# A minibinder at the helical surface of a tetratricopeptide repeat protein

A lone glycine, with no side chain to cover its backbone, sits among bulkier helix residues on the surface considered here. The target is a tetratricopeptide repeat protein from the Acinetobacter calcoaceticus/baumannii complex, and its partner is a 73-residue minibinder.

Target sequence: MSHFKFYSAHNLGVSYYKGLGITEDKAKAFKYFSQSAELGLLQSQVIVAGLLYNGEGVTKDHKKAFEWALKAANQGDVESQNNIGLAYENGDGVAKDPVLAKKWFEKAANNGSVLGQYNLALKYFDGNGVEQNFSKSIEYAEKAANAQNKAAIQLLVDIYSNDRSPKYNPEKANYWKSKL

Starting design: DEDEDEDENGPVAGMLKLLMRYDLKQWAEENGLDGQTPKEVVLEREDEVRAMLKKDFKNKKVIDQFIEQIKAE

Backbone model:
């Protein structure tokens, strides 16, 4: 497949989306981004998923947004891997499936997604689609918290502050609270 | 509600971050910084980059995520 053709359509999409040297036209932007996405360009697949999700230049369609995000995720786009996890978690464009949500969050987290690490920590904290496991929740929440994710820091504070839990540790709760 | 989640969850945030990366590249070129990596540009000029992004992007959380992602590269 021609590398040239990917970027030509993609660049036309950007130009129409932003109005660069031509009048802005979100419908044409969607058309050209779609052509590039069909040719396999990862960046265009991510953009097309967003345009369909938001209804920009195209009728909002969360099922098609999911389908494009899945293609990007299968190409290794880490943000899209987390997005597929969220889609299964919420039933957004796909039937809700907490087990598949956990599997996709784990893939994203292992590929360095801070949001994926936080979302996986929540799965182990809640025990939805996986057996509840506060040790694993802490493990993944600490990775995200060390990357300065405020929600993960708050989760650690909540876990360590709970005096009904075997993970109760007010010293660690205070440490993470200071990082908020 | 799906509309409440749009800017922070799912593919809208991913799309916005890609569009922010294009804006950062263009801004760096306009300011004579095209020889620097995005990480270097953000570390040196974070406040200016944030101000530039706020002109076209309204979601502060996604801007924050983008800046942190660039710094971690």
């Amino acid at each position: 497949m021609s590398h040239f053709k990917f970027y030509s359509a993609h660049n036309l999409g950007v130009s129409y989306y932003k109005g660069l040297g031509i009048t802005e036209d979100k419908a044409k932007a969607f058309k050209y981004f779609s052509q590039s996405a069909e040719l396999g360009l990862l960046q265009s697949q991510v953009i097309v998923a967003g345009l369909l999700y938001n209804g920009e230049g195209v009728t909002k369609d969360h099922k098609k947004a999911f389908e494009w995000a899945l293609k990007a995720a299968n190409q290794g786009d880490v943000e899209s891997q987390n997005n597929i996890g969220l889609a299964y978690e919420n039933g957004d464009g796909v039937a809700k499936d907490p087990v598949l949500a956990k599997k996709w969050f784990e893939k994203a987290a292992n590929n360095g997604s801070v949001l994926g690490q936080y979302n996986l920590a929540l799965k182990y904290f809640d025990g939805n689609g996986v057996e509840q496991n506060f040790s694993k929740s802490i493990e993944y929440a600490e990775k995200a918290a060390n990357a300065q994710n405020k929600a993960a820091i708050q989760l650690l504070v909540d876990i360590y502050s709970n005096d009904r839990s075997p993970k109760y540790n007010p010293e660690k709760a205070n440490y993470w609270k200071s990082k908020l | 509600d799906e509309d409440e989640d749009e800017d922070e969850n799912g593919p809208v945030a991913g799309m916005l971050k890609l569009l922010m990366r294009y804006d950062l590249k263009q801004w760096a070129e306009e300011n004579g910084l095209d020889g620097q990596t995005p990480k270097e540009v953000v570390l040196e000029r974070e406040d200016e980059v944030r101000a530039m992004l706020k002109k076209d992007f309204k979601n502060k959380k996604v801007i924050d995520q983008f800046i942190e992602q660039i710094k971690a590269e």

All structures and changes in binding come from computer prediction, with nothing measured at the bench. Each candidate mutates the working design, the best binder so far, and replaces it only by outperforming it.

## The first helix and its leading loop

N9A+D23N underperforms the starting design in silico. Binder position 9 lies in a loop and position 23 in the first helix. Neither design is placed reliably on the target, so contacts cannot explain the difference.

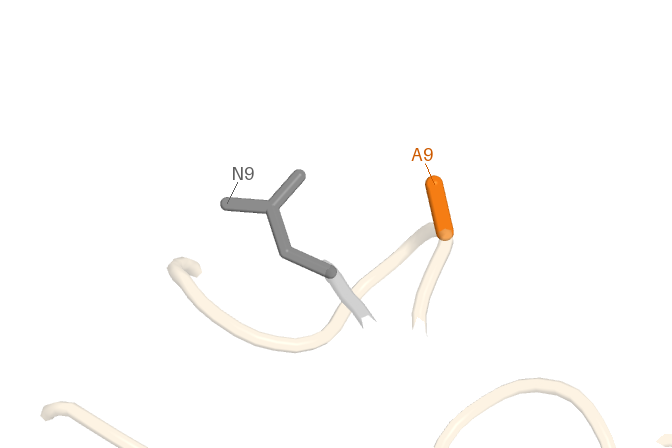
N9A, with the old binder laid onto the new pose: the old side chain is gray, the new one orange, and target residues, blue elsewhere, are too distant to appear. These views use one predicted model apiece and draw its polar contacts as dashes; the text counts only contacts that most of the models share.

L18A is predicted to strengthen binding greatly and becomes the working design. The binder now has a well-defined position, with A18 of its first helix against target V46 and I47. These branched side chains probably leave room for a methyl group but not for leucine.

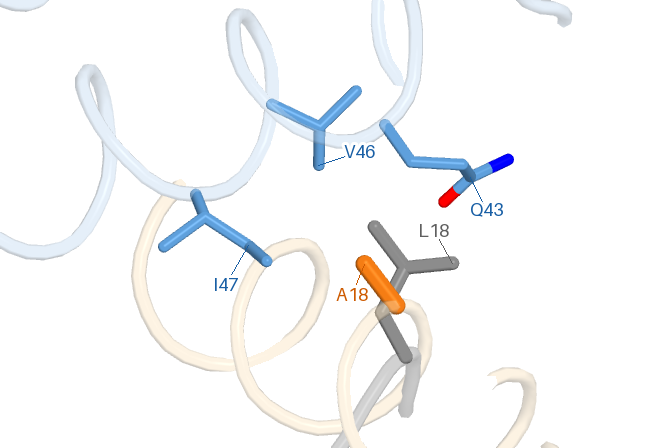
L18A beside target Q43, V46 and I47.

N9T+G14A is computed to be favorable, and both mutations carry forward. Binder N9 touches target L86 and L115, whereas T9 keeps only L115. Binder G14 merely grazes target V46 and E79, while A14 rests against E79. Alanine adds a little surface and suits a helix better than glycine, though the gain could come from either mutation.

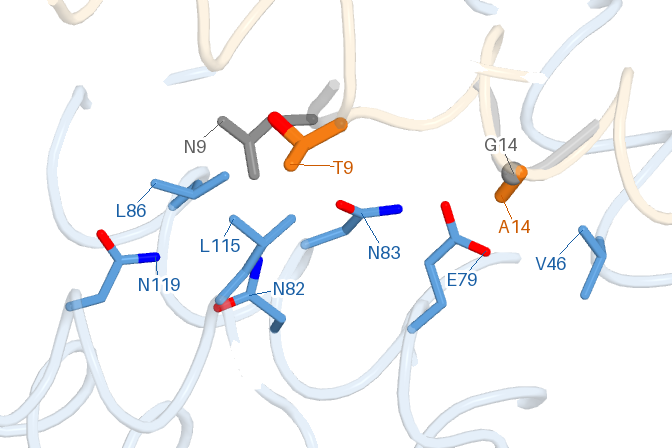
N9T+G14A with target residues including V46, E79, L86 and L115.

D23E is essentially neutral in silico and is not kept. Either acid forms a salt bridge with target K18, whose flexible side chain can presumably adjust to the extra length.

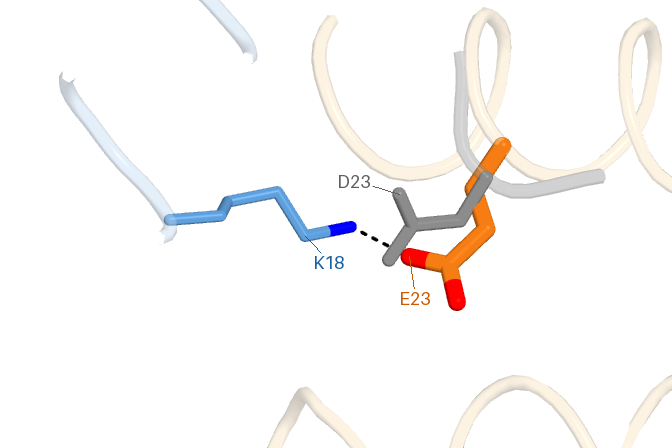
D23E opposite target K18.

A14L+A18G underperforms by a wide margin. The binder's alanines had met target E79 and I47, and the candidate has no dependable placement. Leucine may crowd the interface, while glycine gives up a methyl contact and may loosen the helix.

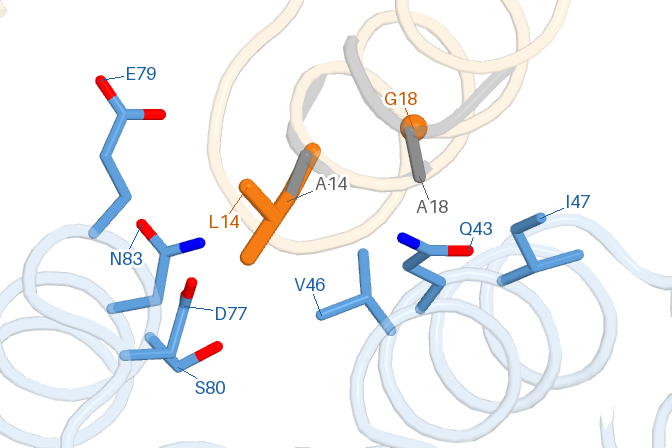
A14L+A18G near target V46, I47, E79 and their neighbors.

K17A+D23E is predicted to weaken binding. Binder K17 lies along target E79 and forms a salt bridge with it, but A17 hardly reaches it. Binder E23 still pairs with target K18. Elsewhere, binder T9 leaves target L115, and binder Q69 gains hydrogen bonds to the backbone of target G112 and V114. Since D23E alone is neutral, losing the lysine is the likely cost.

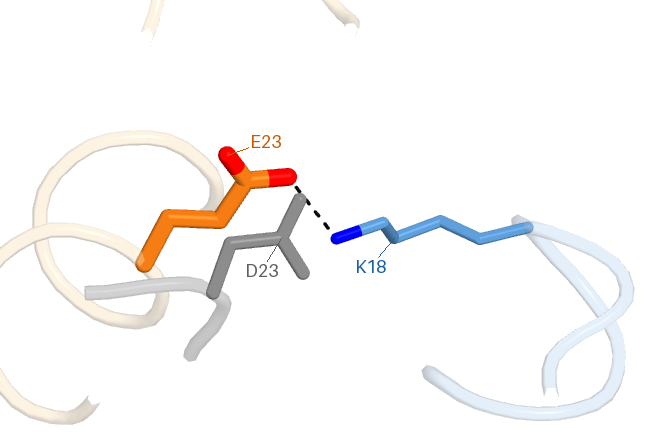
The D23E mutation of this pair, with target K18.

## The nonpolar face of the first helix

A14F is computed to be strongly unfavorable. Where binder A14 sat against target E79, phenylalanine leaves the whole complex uncertain. This single mutation suggests that the helix approaches too closely here to admit a ring.

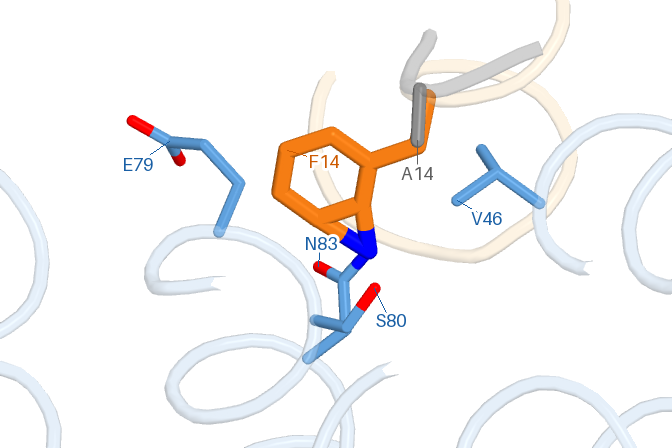
A14F among target V46, E79, S80 and N83.

For V12L+Y22F, the prediction is much weaker binding. Binder V12 contacts target Y53 and N54, but L12 retains only N54. Binder Y22 covers target H10, N11 and V14, but F22 retains only V14. Both mutations look conservative, yet valine's shape, tyrosine's hydroxyl or both appear to matter.

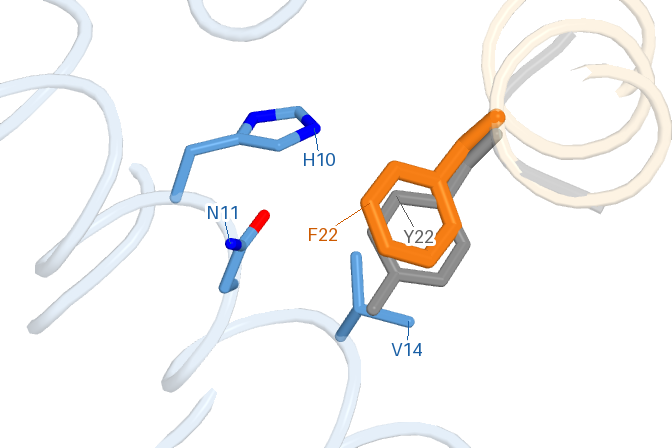
Y22F beside target H10, N11 and V14.

M15Y underperforms severely in silico. Binder M15 lies across target I47, L51 and the site's glycine, G50, whereas the tyrosine variant finds no convincing position. A flexible methionine can plausibly settle into the hollow over the glycine in a way that a rigid ring cannot.

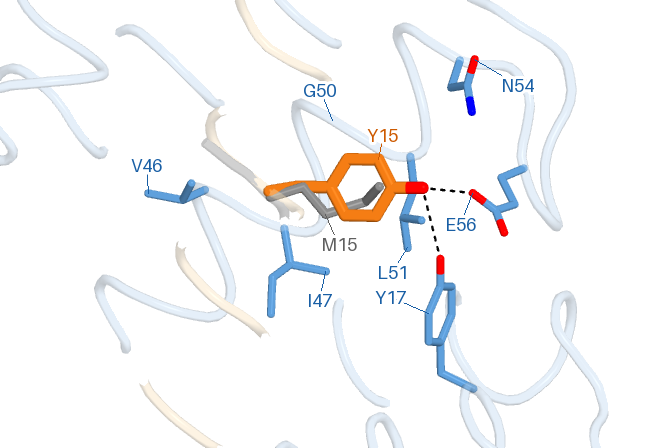
M15Y with target I47, G50, L51 and surrounding residues.

K17Q+L19Y is predicted to weaken binding sharply. The working design pairs K17 with target E79 and sets L19 against target Y17 and I47; the candidate's placement is unresolved. Glutamine removes a complementary charge and tyrosine may overfill the leucine's space, but their effects cannot be separated.

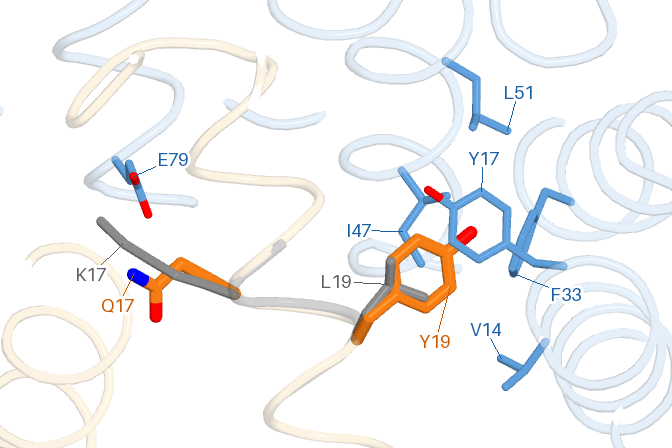
K17Q+L19Y laid onto the earlier design's pose, near target Y17, I47 and E79.

A14E+M15E is highly unfavorable in the computation, and no trustworthy complex emerges. In the previous arrangement, binder E14 would face the like charge of target E79, and binder E15 would bury a charge against target I47, G50 and L51. Either could be costly.

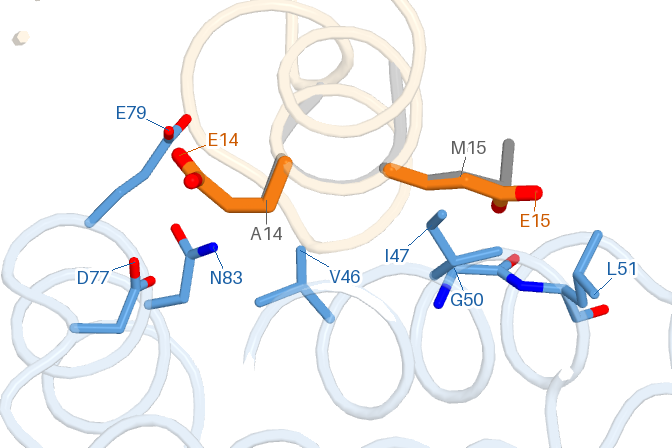
A14E+M15E laid onto the earlier design's pose, near target I47, G50, L51 and E79.

## The flanks of the interface and the supporting helices

L16Y+I63M outperforms the working design in silico and takes its place. Binder L16 has no consistent target contact, while Y16 brushes target Y17, N54 and E56. Position 63, in the binder's third helix, makes no lasting contact as either residue. The tyrosine may extend the interface, or the binder's own packing may improve; such light contacts do not settle the cause.

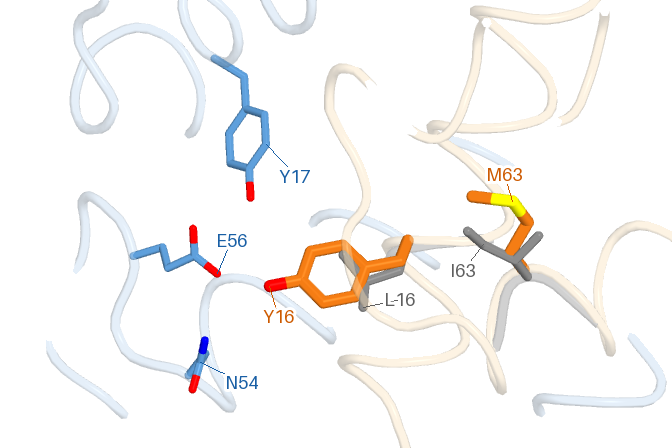
L16Y+I63M with target Y17, N54 and E56.

T9N+E29K is computed to be unfavorable. Binder residue 9 shifts from target L115 to L86, and residue 29, farther along the first helix, has no persistent target partner before or after. The loop shift or the charge reversal could be responsible.

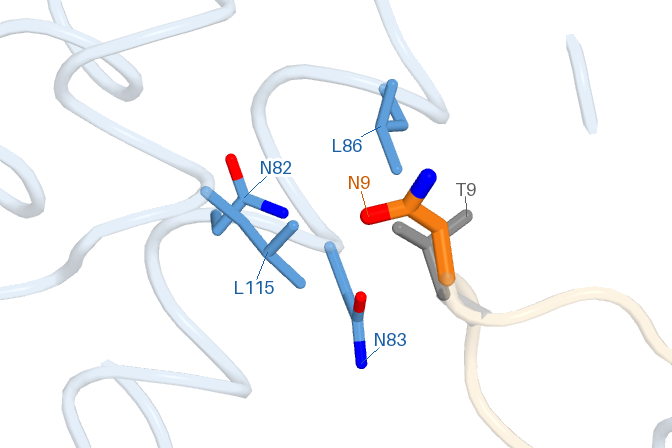
T9N near target N82, N83, L86 and L115.

With Y22M, predicted binding weakens greatly. In the current working design, Y22 rests on target H10, N11 and V14 and forms a hydrogen bond to N11. Methionine only skims H10 and N11. Together with the earlier phenylalanine candidate, this suggests that the patch suits a broad ring with a polar tip.

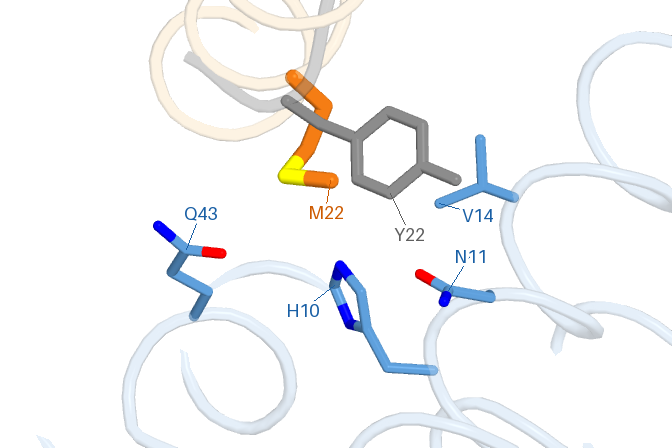
Y22M with target H10, N11, V14 and Q43.

V12T+M63I substantially underperforms in silico. Binder T12 stays against target N54 and gains a hydrogen bond to it, but loses valine's contact with target Y53. Binder P11 also parts from target A49. The new polar bond may not repay the lost packing. However, M63I undoes half of the previous successful pair, so it may contribute despite lacking a stable target contact.

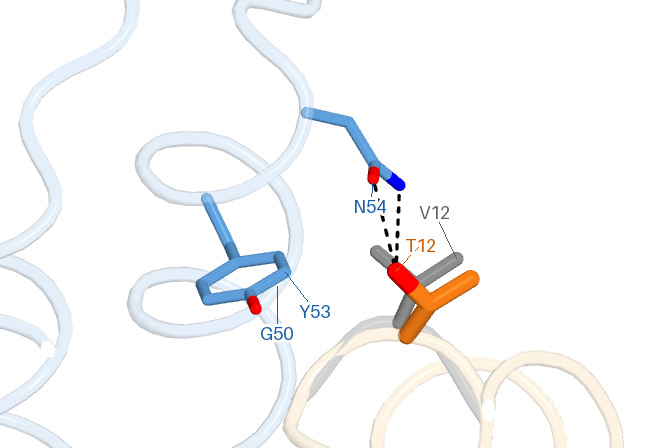
V12T beside target G50, Y53 and N54.

L19K+Y22Q is computed to be very unfavorable, leaving the binder without a reliable position. Lysine brings a charge where binder L19 met target Y17 and I47. Glutamine lacks the ring with which binder Y22 spanned target H10, N11 and V14. Either change plausibly disrupts the packing.

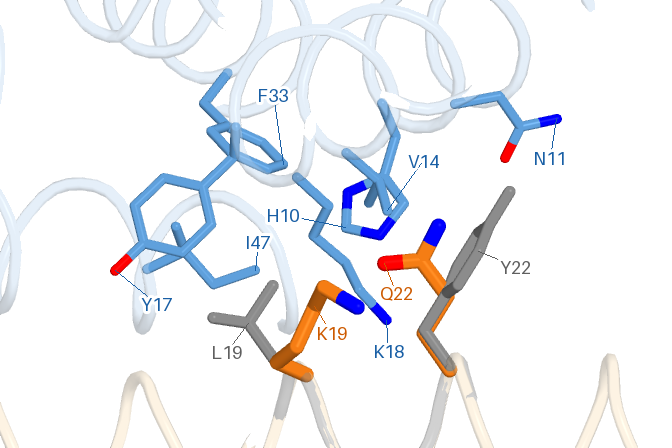
L19K+Y22Q laid onto the earlier design's pose, near target H10, N11, V14, Y17 and I47.

T9N+V41L leaves predicted binding about the same and is not adopted. This time binder N9 touches target L115 just as T9 does, and position 41 in the binder's second helix has no regular target contact either way. Asparagine thus seems tolerable at position 9. That hints, without proof, that G14A and E29K drive the outcomes of their respective pairs.

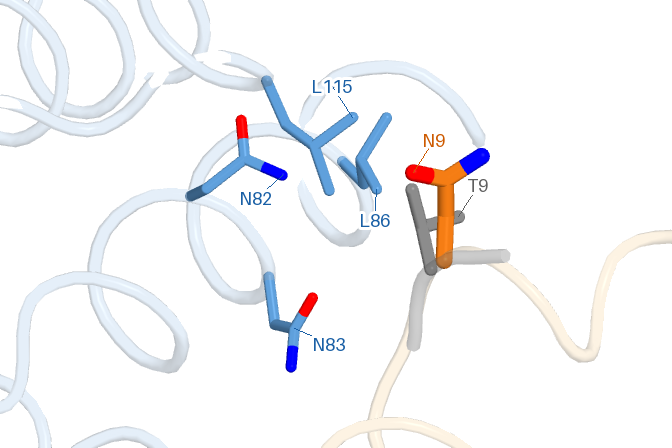
T9N in this candidate, with target N82, N83, L86 and L115.

## The interface as a whole

The best design carries N9T+G14A+L16Y+L18A+I63M. It far outperforms the start in silico, and its interface is predicted with confidence.

Final design: DEDEDEDETGPVAAMYKALMRYDLKQWAEENGLDGQTPKEVVLEREDEVRAMLKKDFKNKKVMDQFIEQIKAE

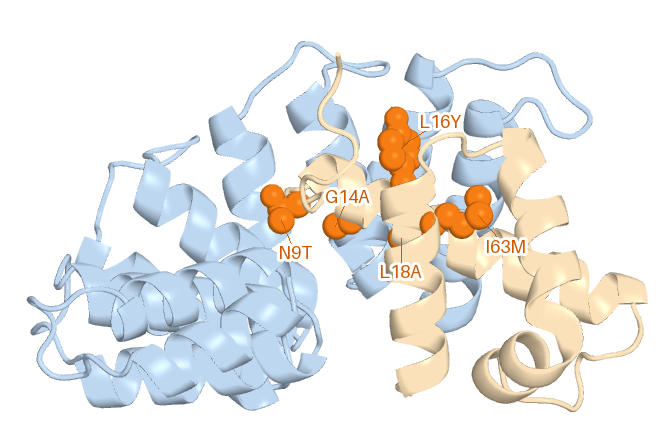
The final complex, with the target pale blue, the binder pale orange and side chains that differ from the start as orange spheres.

The predictions favor a binder whose first helix lies close against the target, with alanine at positions 14 and 18 facing target E79 and I47. Around these, they favor a flexible, nonpolar M15 over target I47, G50 and L51, and an aliphatic L19 against target Y17 and I47. At one end, the binder's compact P11 and V12 cover target A49, Y53 and N54, while its G10 backbone forms a hydrogen bond to target N83. At the other, binder Y22 offers both ring and hydroxyl to target H10, N11 and V14.

Complementary charges complete the modelled interface: binder K17 pairs with target E79, and binder D23 and D56 pair with target K18. Either acid serves at binder position 23, and position 9 appears to accept threonine or asparagine. The predictions argue against bulk at binder positions 14 and 18, tyrosine at 15, and giving up Y22 or K17. On the less direct evidence of paired mutations, they also disfavor replacing V12 or putting charges at binder positions 14, 15 and 19.